An arginine stands on a strand of the target, an AraC family transcriptional regulator, beside a patch of phenylalanines and aliphatic side chains. A minibinder of 63 residues lays its first helix across this surface. The structures here are models, and every gain or loss of binding is computed rather than measured.

Target sequence: MAVHSQKRVTQRSTNADALVETPLPPSELQAIFDALPDVVFFIKDREGRYTHVNLTLVRRLGARHREDLVGKTADQVFPSRLGGSYMVQDRRVLAGETIENQLELHLYANRTAGWCLTFKRPLRDGERVTGLVGISRDLDAPDRQHSSFARLQRAVDHMQANYNTPLRVQTLADIAEVSVAQLERLFKRVFQLTPQQLLTKLRIEEAMRLLHTDTRIAEIGQACGFSDQSAFARQFKATVGMAPRDYRALVR

Starting binder: MKEKYSENQALMIGFAASQKAKEEGRELTEEVIEEVLEELSEILDISPEEFERIKSIAIRNFL

A model of the two together, with the target as the first chain:
Amino acid sequence: MAVHSQKRVTQRSTNADALVETPLPPSELQAIFDALPDVVFFIKDREGRYTHVNLTLVRRLGARHREDLVGKTADQVFPSRLGGSYMVQDRRVLAGETIENQLELHLYANRTAGWCLTFKRPLRDGERVTGLVGISRDLDAPDRQHSSFARLQRAVDHMQANYNTPLRVQTLADIAEVSVAQLERLFKRVFQLTPQQLLTKLRIEEAMRLLHTDTRIAEIGQACGFSDQSAFARQFKATVGMAPRDYRALVR
Amino acid sequence: MKEKYSENQALMIGFAASQKAKEEGRELTEEVIEEVLEELSEILDISPEEFERIKSIAIRNFL
């Protein structure tokens, strides 16, 4: 939609330099994502400063214009505890790592927390990393119309009853009466998640519920099925963007 | 020499096609991704070679 608002202008050059016109400049890519309310899109430079943001991100951060965000880092636009975590992730991507389909819970001032799948990739000029591009899409409701949904429901019911125990993917496949490979494909189709990602989501949701109560943080990890408190704290911070203690302070 | 879409640009176009299909309430299938990419290709001047590459990327990553 917004792609039609700007036409390319080829500048003639007396130096015979080829004008490299990319069919989709960053600003045009940004404009395509402006029309997608369930998708956050951004580009950052080597210092982690936003250079491009779609309107979805602008609205979710409570800004009025993209210019309010451009030039700033995550710790300047998000609460410091959350922004710091995003900056750590961004530094890993700027060092060459990719984030592919990562399950995250995003906390925004202007809306209810939302589960999403995040992709981040380094941008390169040759081998040199020049920045990063990121997208996060909101997790869809399960496709209940898929023909195999009823079969998966039994496996999901088992997960919901037993997320706080060691759960093997083979057990879920046996319950659904499919191979592990087929279970993985069906989970992707119906939930957009792997079985392990759904398990993590269930555990983190319960942990967040317990963080609203007086349950001691030392007990929450084990109650939710994490192997130890350190594993719980790492997974919670990686998924939610802040430590369990910080989350409790925020919601109480 | 003449640059084609970068891998990241192709990925983002494929992602945008898959999400546009979702916004329109369409089932996310190979056929629907192709139809939406055809719509985008009329706007973005996507060559036939790039179209097939972007479709393949979208199917692999987002279907």
């Amino acid at each position: 939609m917004a792609v039609h608002s700007q036409k390319r202008v080829t500048q003639r050059s007396t130096n015979a330099d080829a004008l490299v016109e990319t069919p989709l400049p960053p600003s045009e890519l940004q404009a395509i994502f402006d029309a997608l309310p369930d998708v956050v899109f951004f580009i950052k430079d080597r210092e982690g400063r936003y250079t491009h943001v779609n309107l979805t991100l602008v609205r979710r951060l409570g800004a009025r214009h993209r210019e309010d965000l451009v030039g700033k880092t995550a710790d300047q636009v998000f609460p410091s505890r959350l922004g710091g975590s995003y900056m750590v992730q961004d530094r890993r991507v700027l060092a060459g790592e990719t984030i592919e389909n990562q399950l995250e819970l995003h906390l925004y001032a202007n809306r209810t927390a939302g589960w999403c799948l995040t992709f981040k990739r380094p941008l390169r000029d040759g081998e040199r990393v020049t920045g990063l591009v990121g997208i996060s899409r909101d997790l869809d409701a399960p496709d209940r119309q898929h023909s195999s949904f009823a079969r998966l429901q039994r496996a999901v019911d088992h997960m919901q009853a037993n997320y706080n125990t060691p759960l093997r993917v083979q057990t879920l496949a046996d319950i659904a009466e499919v191979s592990v490979a087929q279970l993985e494909r069906l989970f992707k189709r119906v939930f957009q998640l792997t079985p392990q990602q759904l398990l993590t989501k269930l555990r983190i949701e319960e942990a967040m519920r317990l963080l609203h109560t007086d349950t001691r943080i030392a007990e929450i990890g084990q109650a939710c099925g994490f192997s130890d408190q350190s594993a719980f704290a790492r997974q919670f911070k990686a998924t939610v963007g802040m430590a369990p203690r910080d989350y409790r302070a925020l919601v109480r | 020499m003449k640059e084609k879409y970068s891998e990241n640009q192709a990925l983002m176009i494929g992602f945008a096609a898959s999400q546009k299909a979702k916004e329109e309430g369409r089932e996310l299938t190979e056929e629907v991704i192709e139809e939406v990419l055809e719509e985008l290709s009329e706007i973005l001047d996507i060559s036939p070679e790039e179209f097939e590459r972007i479709k393949s990327i979208a199917i692999r990553n987002f279907l």

Each trial mutates the parent, meaning the best design so far.

Trial 1. Is the leucine 11 to glutamate variant predicted to be a poorer binder than the parent?

Result: Yes, a poorer binder. Leu11, in the binder's first helix, rests against the target's Arg121, while the variant cannot be placed reliably. Glutamate could in principle pair with arginine, so the loss suggests that nonpolar contact matters more here. Leucine stays.

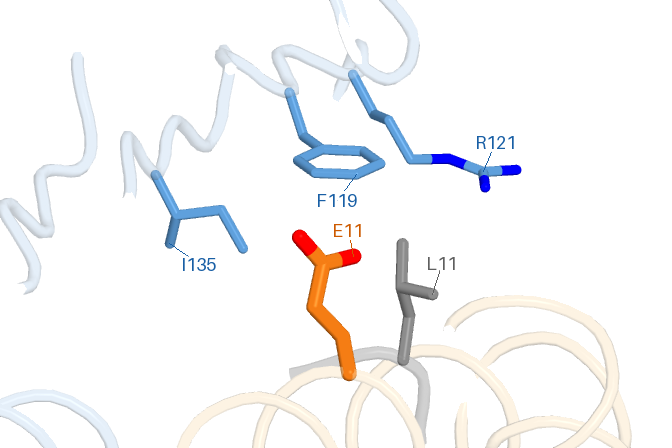
Leucine 11 to glutamate, with the old side chain gray, the new one orange, and target Phe119, Arg121 and Ile135 blue. In every panel, a dashed line is a polar contact in that particular model; the description keeps to bonds found in a majority of the models.

Trial 2. If we swap in glutamine 9 to glycine, methionine 12 to valine, lysine 22 to isoleucine and glutamate 23 to serine, does the modelled binder hold on any differently?

Result: Yes, it loses hold. In the parent, Gln9 hydrogen-bonds to the backbone of target Leu24, and Met12 lies among target Leu29, Phe33, Phe41, Val133 and Ile135. Binder Lys22 forms a salt bridge with target Asp140, and binder Glu23 touches target Pro37. The variant has no dependable pose, and no single mutation can be blamed. All four are dropped.

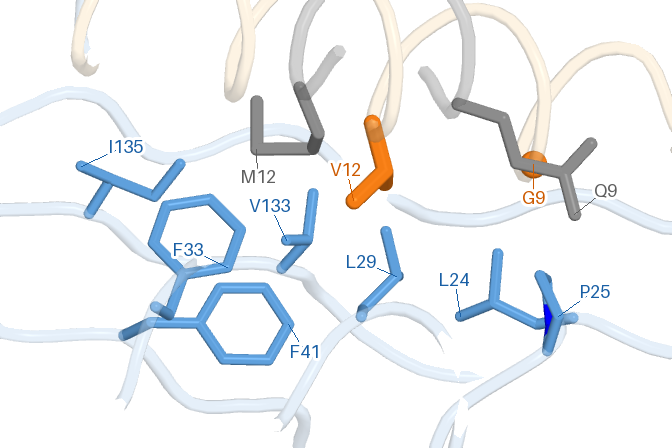
Methionine 12 to valine and glutamine 9 to glycine, with target Leu24, Leu29, Phe33, Phe41 and Val133.

Trial 3. Is glutamine 19 to valine expected to increase affinity for the target?

Result: No; a decrease is expected. Binder Gln19 lies against target Val39 and Arg137, and with valine the binding mode becomes uncertain. A short, branched side chain may lack the reach, and it generally suits a helix less well. Glutamine stays.

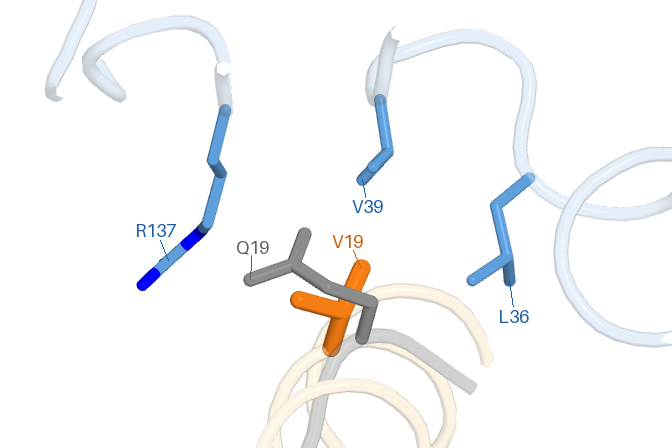
Glutamine 19 to valine, with target Leu36, Val39 and Arg137.

Trial 4. Is predicted binding preserved, improved or reduced following leucine 11 to phenylalanine?

Result: Greatly improved. Binder Phe11 keeps leucine's contact with target Arg121 and also reaches target Phe119. An aromatic ring can lie against both an arginine and another ring, which may explain why it succeeds where glutamate fails. This variant becomes the parent.

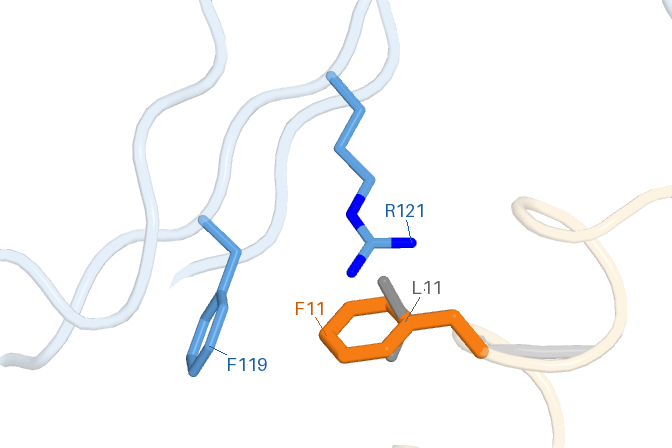
Leucine 11 to phenylalanine, with target Phe119 and Arg121.

Trial 5. Is the asparagine 8 to methionine variant predicted to bind more poorly than the parent?

Result: Yes, far more poorly. Binder Asn8 touches target Arg121 and Leu123 and hydrogen-bonds to the backbone of target Pro122. Methionine cannot donate that bond, a plausible reason why the variant finds no convincing placement. Asparagine stays.

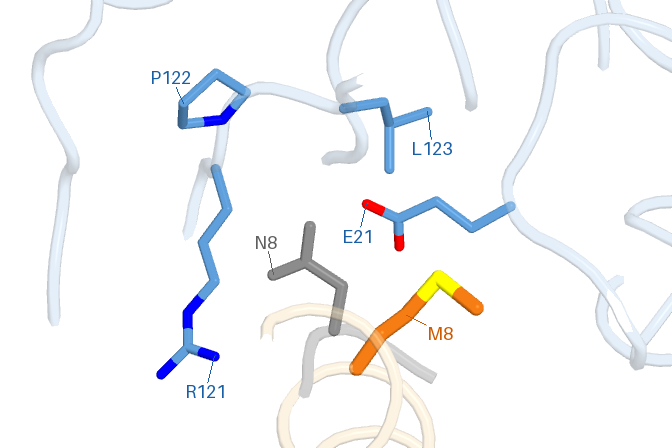
Asparagine 8 to methionine, with target Arg121, Pro122 and Leu123.

Trial 6. If we swap in glutamine 9 to glycine alone, does the modelled binder hold on any differently?

Result: Yes, it holds on better. Binder Gly9 gives up the hydrogen bond to target Leu24 and only grazes that residue, but Ile43 and Leu44 of the binder's second helix gain contact with target Glu28. Removing the side chain may let the proteins settle closer. A mutation from the rejected set in trial 2 thus helps by itself in this parent, and it is carried forward.

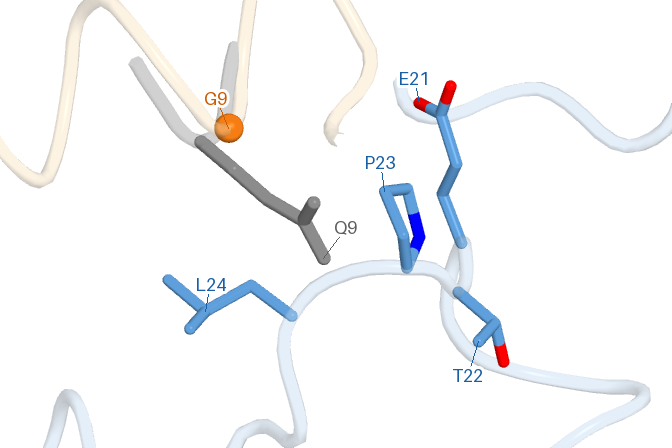
Glutamine 9 to glycine, with target Thr22, Pro23 and Leu24.

Trial 7. Is glutamate 23 to lysine expected to increase affinity?

Result: No; a large decrease is expected. Binder Glu23 leans on target Leu36 and Pro37, close to the like charge of target Asp38. Lysine should relieve that repulsion, yet the variant cannot be positioned with confidence. The contacts do not explain the loss, and the parent stands.

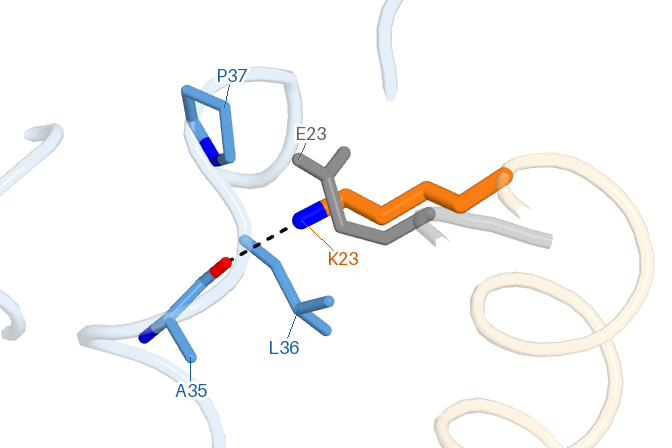
Glutamate 23 to lysine, with target Ala35, Leu36 and Pro37.

Trial 8. Is predicted binding preserved, improved or reduced following tyrosine 5 to phenylalanine, asparagine 8 to tyrosine, glutamate 23 to tryptophan and leucine 44 to tryptophan?

Result: Sharply reduced. In the parent, Tyr5 meets target Pro23 and Leu24, Asn8 hydrogen-bonds to target Arg121 and Pro122, Glu23 meets target Leu36 and Pro37, and Leu44 meets target Glu28 and Ile32. No trustworthy pose emerges for the variant. Added bulk or the loss of the asparagine's bonds could be responsible, but the effects cannot be separated. None is kept.

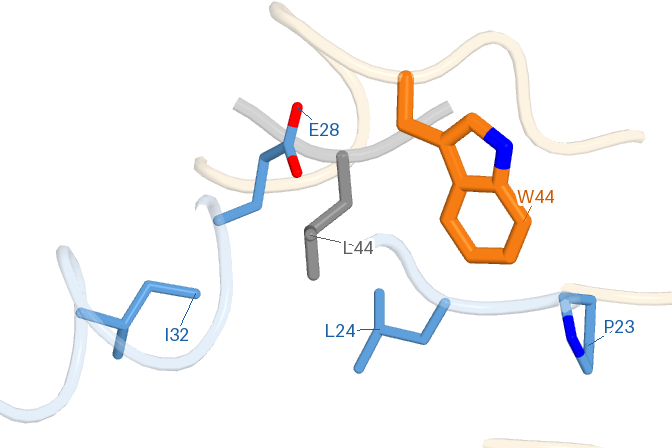
Leucine 44 to tryptophan, with target Pro23, Leu24, Glu28 and Ile32.

Trial 9. Is the glutamate 3 to lysine variant predicted to be a poorer binder than the parent?

Result: No, a better one. Glu3, in the binder's N-terminal strand, has no lasting contact with the target, and lysine only brushes target Val20 and Thr22. Such light contact hardly explains the gain, though a positive charge may suit a target segment that includes Glu21. The variant becomes the parent.

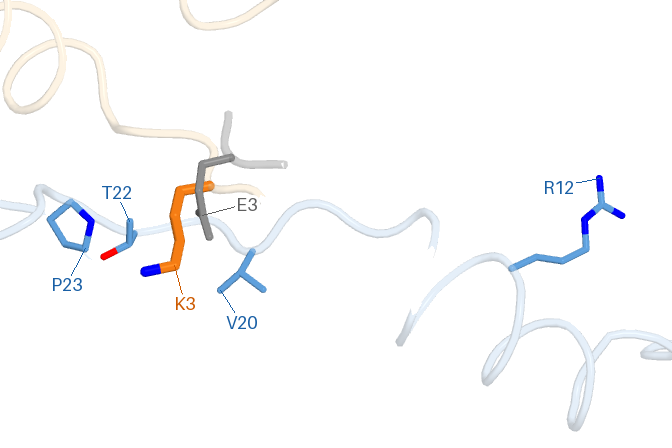
Glutamate 3 to lysine, with target Arg12, Val20, Thr22 and Pro23.

Trial 10. If we swap in lysine 4 to alanine, does the modelled grip on the target change?

Result: Yes, it weakens greatly. Binder Lys4 lies against target Leu19 and pairs, backbone to backbone, with target Val20 and Thr22. Alanine keeps none of this steadily. Binder Ile13 also loses target Pro25, although binder Met12 gains target Leu29. Since alanine has the same backbone groups, the longer side chain probably helps hold the strand in place. Lysine stays.

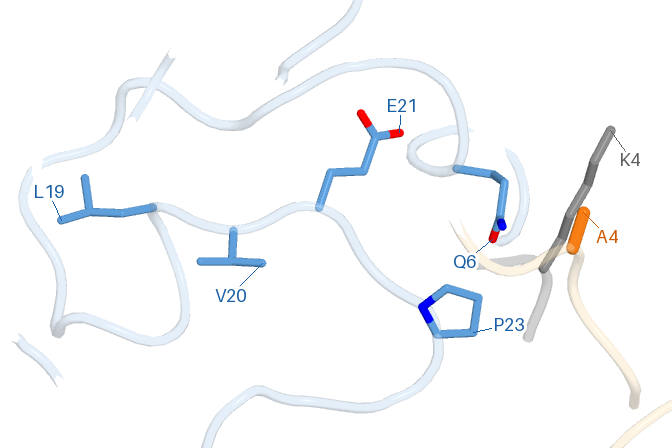
Lysine 4 to alanine, with target Leu19, Val20 and Glu21.

Trial 11. Is alanine 16 to glutamine expected to raise affinity?

Result: No; a steep fall is expected. Ala16, in the binder's first helix, sits against target Phe33, and the variant has no well-defined bound position. There is probably too little room for a long polar side chain against that ring. Alanine stays.

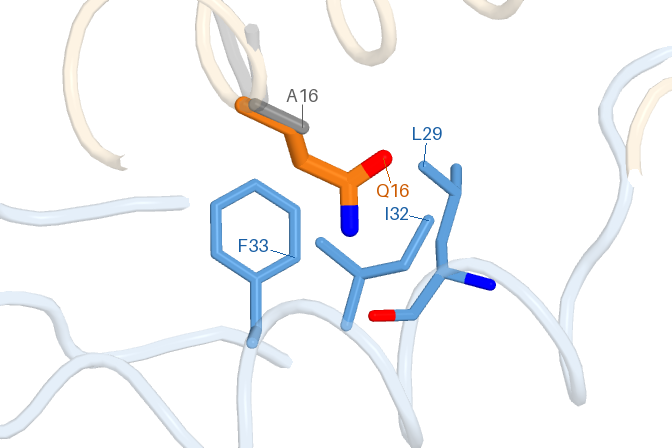
Alanine 16 to glutamine, with target Leu29, Ile32 and Phe33.

Trial 12. Is computed binding preserved, improved or reduced following leucine 40 to phenylalanine?

Result: Greatly reduced. Both side chains reach target Ile32 from the binder's second helix, and the variant even adds contacts, from binder Gln19 to target Leu36 and from binder Glu23 to target Asp38. The latter pairs like charges, but the contacts offer no clear reason for so large a loss. Leucine stays.

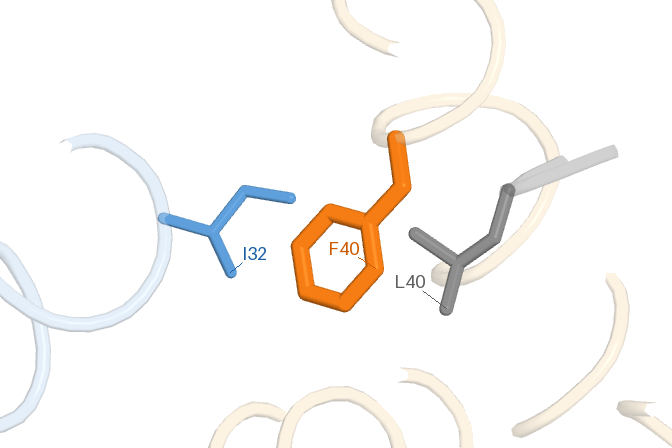
Leucine 40 to phenylalanine, with target Ile32.

Trial 13. Is a variant with lysine 2 to leucine, methionine 12 to valine, lysine 20 to isoleucine and glutamate 23 to arginine predicted to bind more poorly than the parent?

Result: No, it is predicted to bind better. Binder Leu2 keeps the backbone bond to target Val20. Where the parent's Met12 touches target Val133 and Ile135, valine touches target Leu29, Phe33, Phe41 and Val133, so a compact side chain seems to fit this hydrophobic patch. Binder Ile20 only skims target Ile32 and Leu36. Binder Arg23 still rests on target Leu36 and Pro37, removes the like charge near target Asp38, and hydrogen-bonds to the backbone of target Ala35. That bond might distinguish it from the lysine of trial 7.

Elsewhere, binder Met1, Lys3 and Lys4 gain contact with target Ala18, Val20 and Glu21 respectively. Binder Gly9 loses a backbone bond to target Pro23, and binder Leu44 leaves target Glu28. No one mutation can take the credit, and all four pass into the new parent.

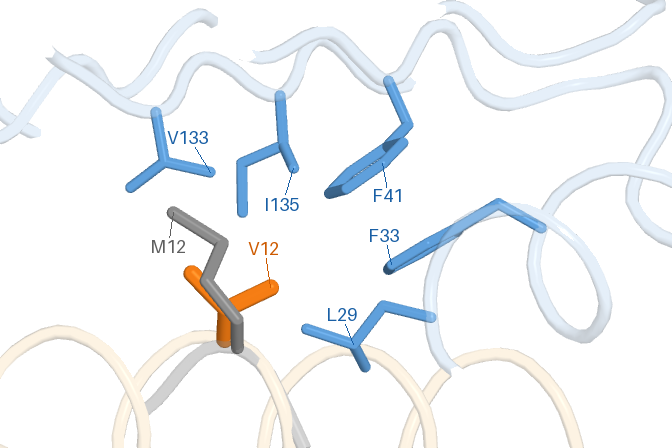
Methionine 12 to valine, with target Leu29, Phe33, Phe41, Val133 and Ile135.

Trial 14. If we swap in tyrosine 5 to methionine, does the modelled binder hold on any differently?

Result: Yes, it loses much of its hold. Binder Tyr5 spans target Thr22, Leu24 and Pro25, of which methionine reaches only Leu24. Binder Ser6 loses its hydrogen bonds to target Pro23, and binder Met1 leaves target Ala18. New contacts from the helices to target Phe119 and Ile32 do not compensate. The broad ring probably braces the end of the strand, and tyrosine stays.

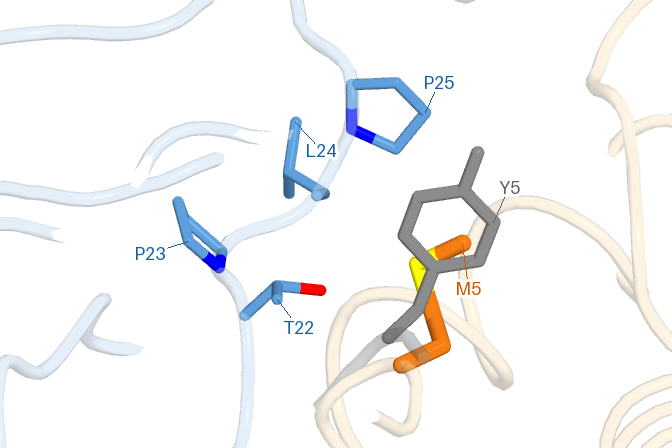
Tyrosine 5 to methionine, with target Thr22, Pro23, Leu24 and Pro25.

Trial 15. Is serine 6 to isoleucine expected to increase affinity?

Result: No; a large decrease is expected. Ser6, in the loop between the binder's strand and first helix, makes backbone bonds with target Thr22 and Pro23, and its hydroxyl also bonds to that proline's backbone. Isoleucine makes no stable contact. The binder shifts, and its first three residues lose contacts with target Ala18 and Val20. This junction appears to need a small polar side chain, so serine stays.

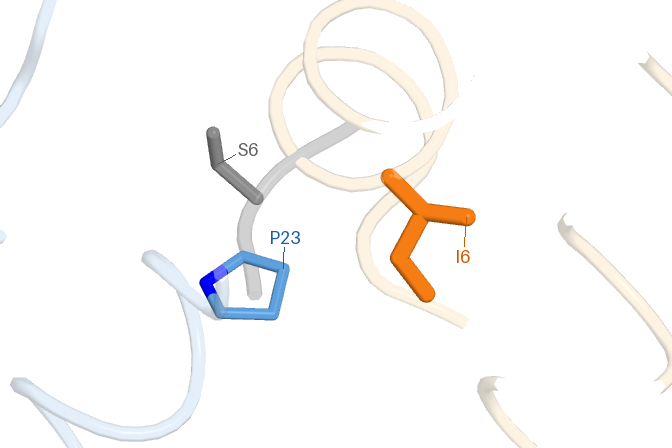
Serine 6 to isoleucine, with target Pro23.

Trial 16. Is predicted binding preserved, improved or reduced following asparagine 8 to tryptophan?

Result: Much reduced. Binder Trp8 touches target Arg121 and Val133 but lacks asparagine's hydrogen bonds to target Arg121 and Pro122. The binder moves, gaining contacts with target Glu28, Ile32 and Leu36 while its N-terminus loses contacts with target Ala18 and Val20. As with methionine, nonpolar bulk seems a poor substitute for well-placed hydrogen bonds. The parent stands.

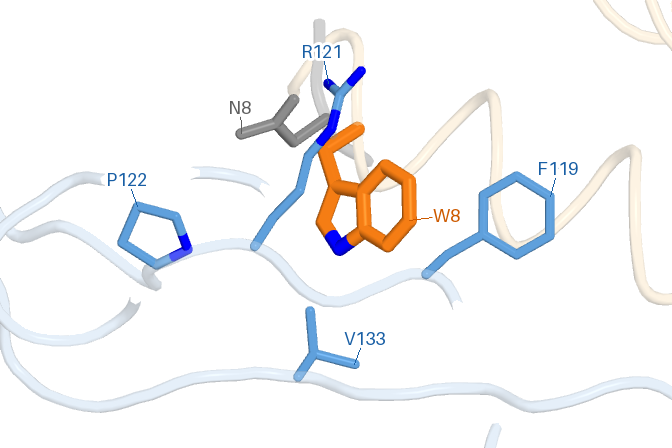
Asparagine 8 to tryptophan, with target Phe119, Arg121, Pro122 and Val133.

The best design comes from trial 13 and also carries the mutations of trials 4, 6 and 9. It is predicted to bind far better than the start, with a confidently modelled interface.

Final binder: MLKKYSENGAFVIGFAASQIAKREGRELTEEVIEEVLEELSEILDISPEEFERIKSIAIRNFL

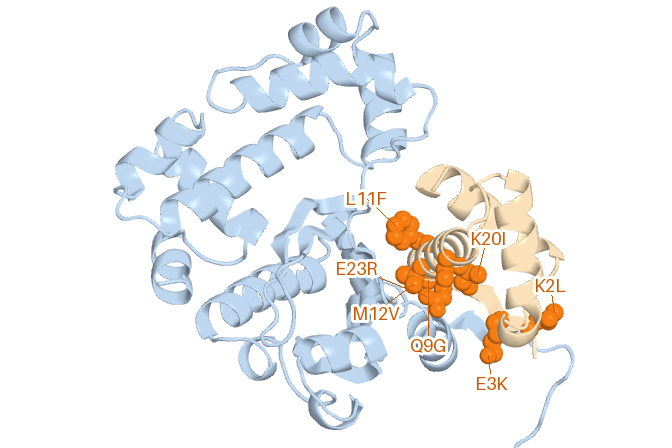
The final complex, with the target pale blue, the binder pale orange, and side chains that differ from the start as orange spheres.

The predictions favor a binder that pairs a strand with target Val20 to Thr22 and lays a helix over the hydrophobic patch. Along the binder's strand and loop, they prefer lysines at positions 3 and 4, a tyrosine ring at 5 and a small hydrogen-bonding serine at 6. In the helix, they prefer asparagine at 8 and an aromatic ring at 11, both against target Arg121, with glycine at 9, alanine at 16 and glutamine at 19. Binder Val12 and Phe15 cover the patch around target Phe33, and binder Arg23 reaches the backbone of target Ala35, though none of these three is tested alone.

The predictions disfavor a negative charge at binder position 11, bulky replacements at 6, 8, 16 and 40, and smaller side chains at 4, 5 and 19. They also caution against choosing by charge alone, since glutamate at 11 and lysine at 23 both look complementary to the target, yet both lower predicted binding.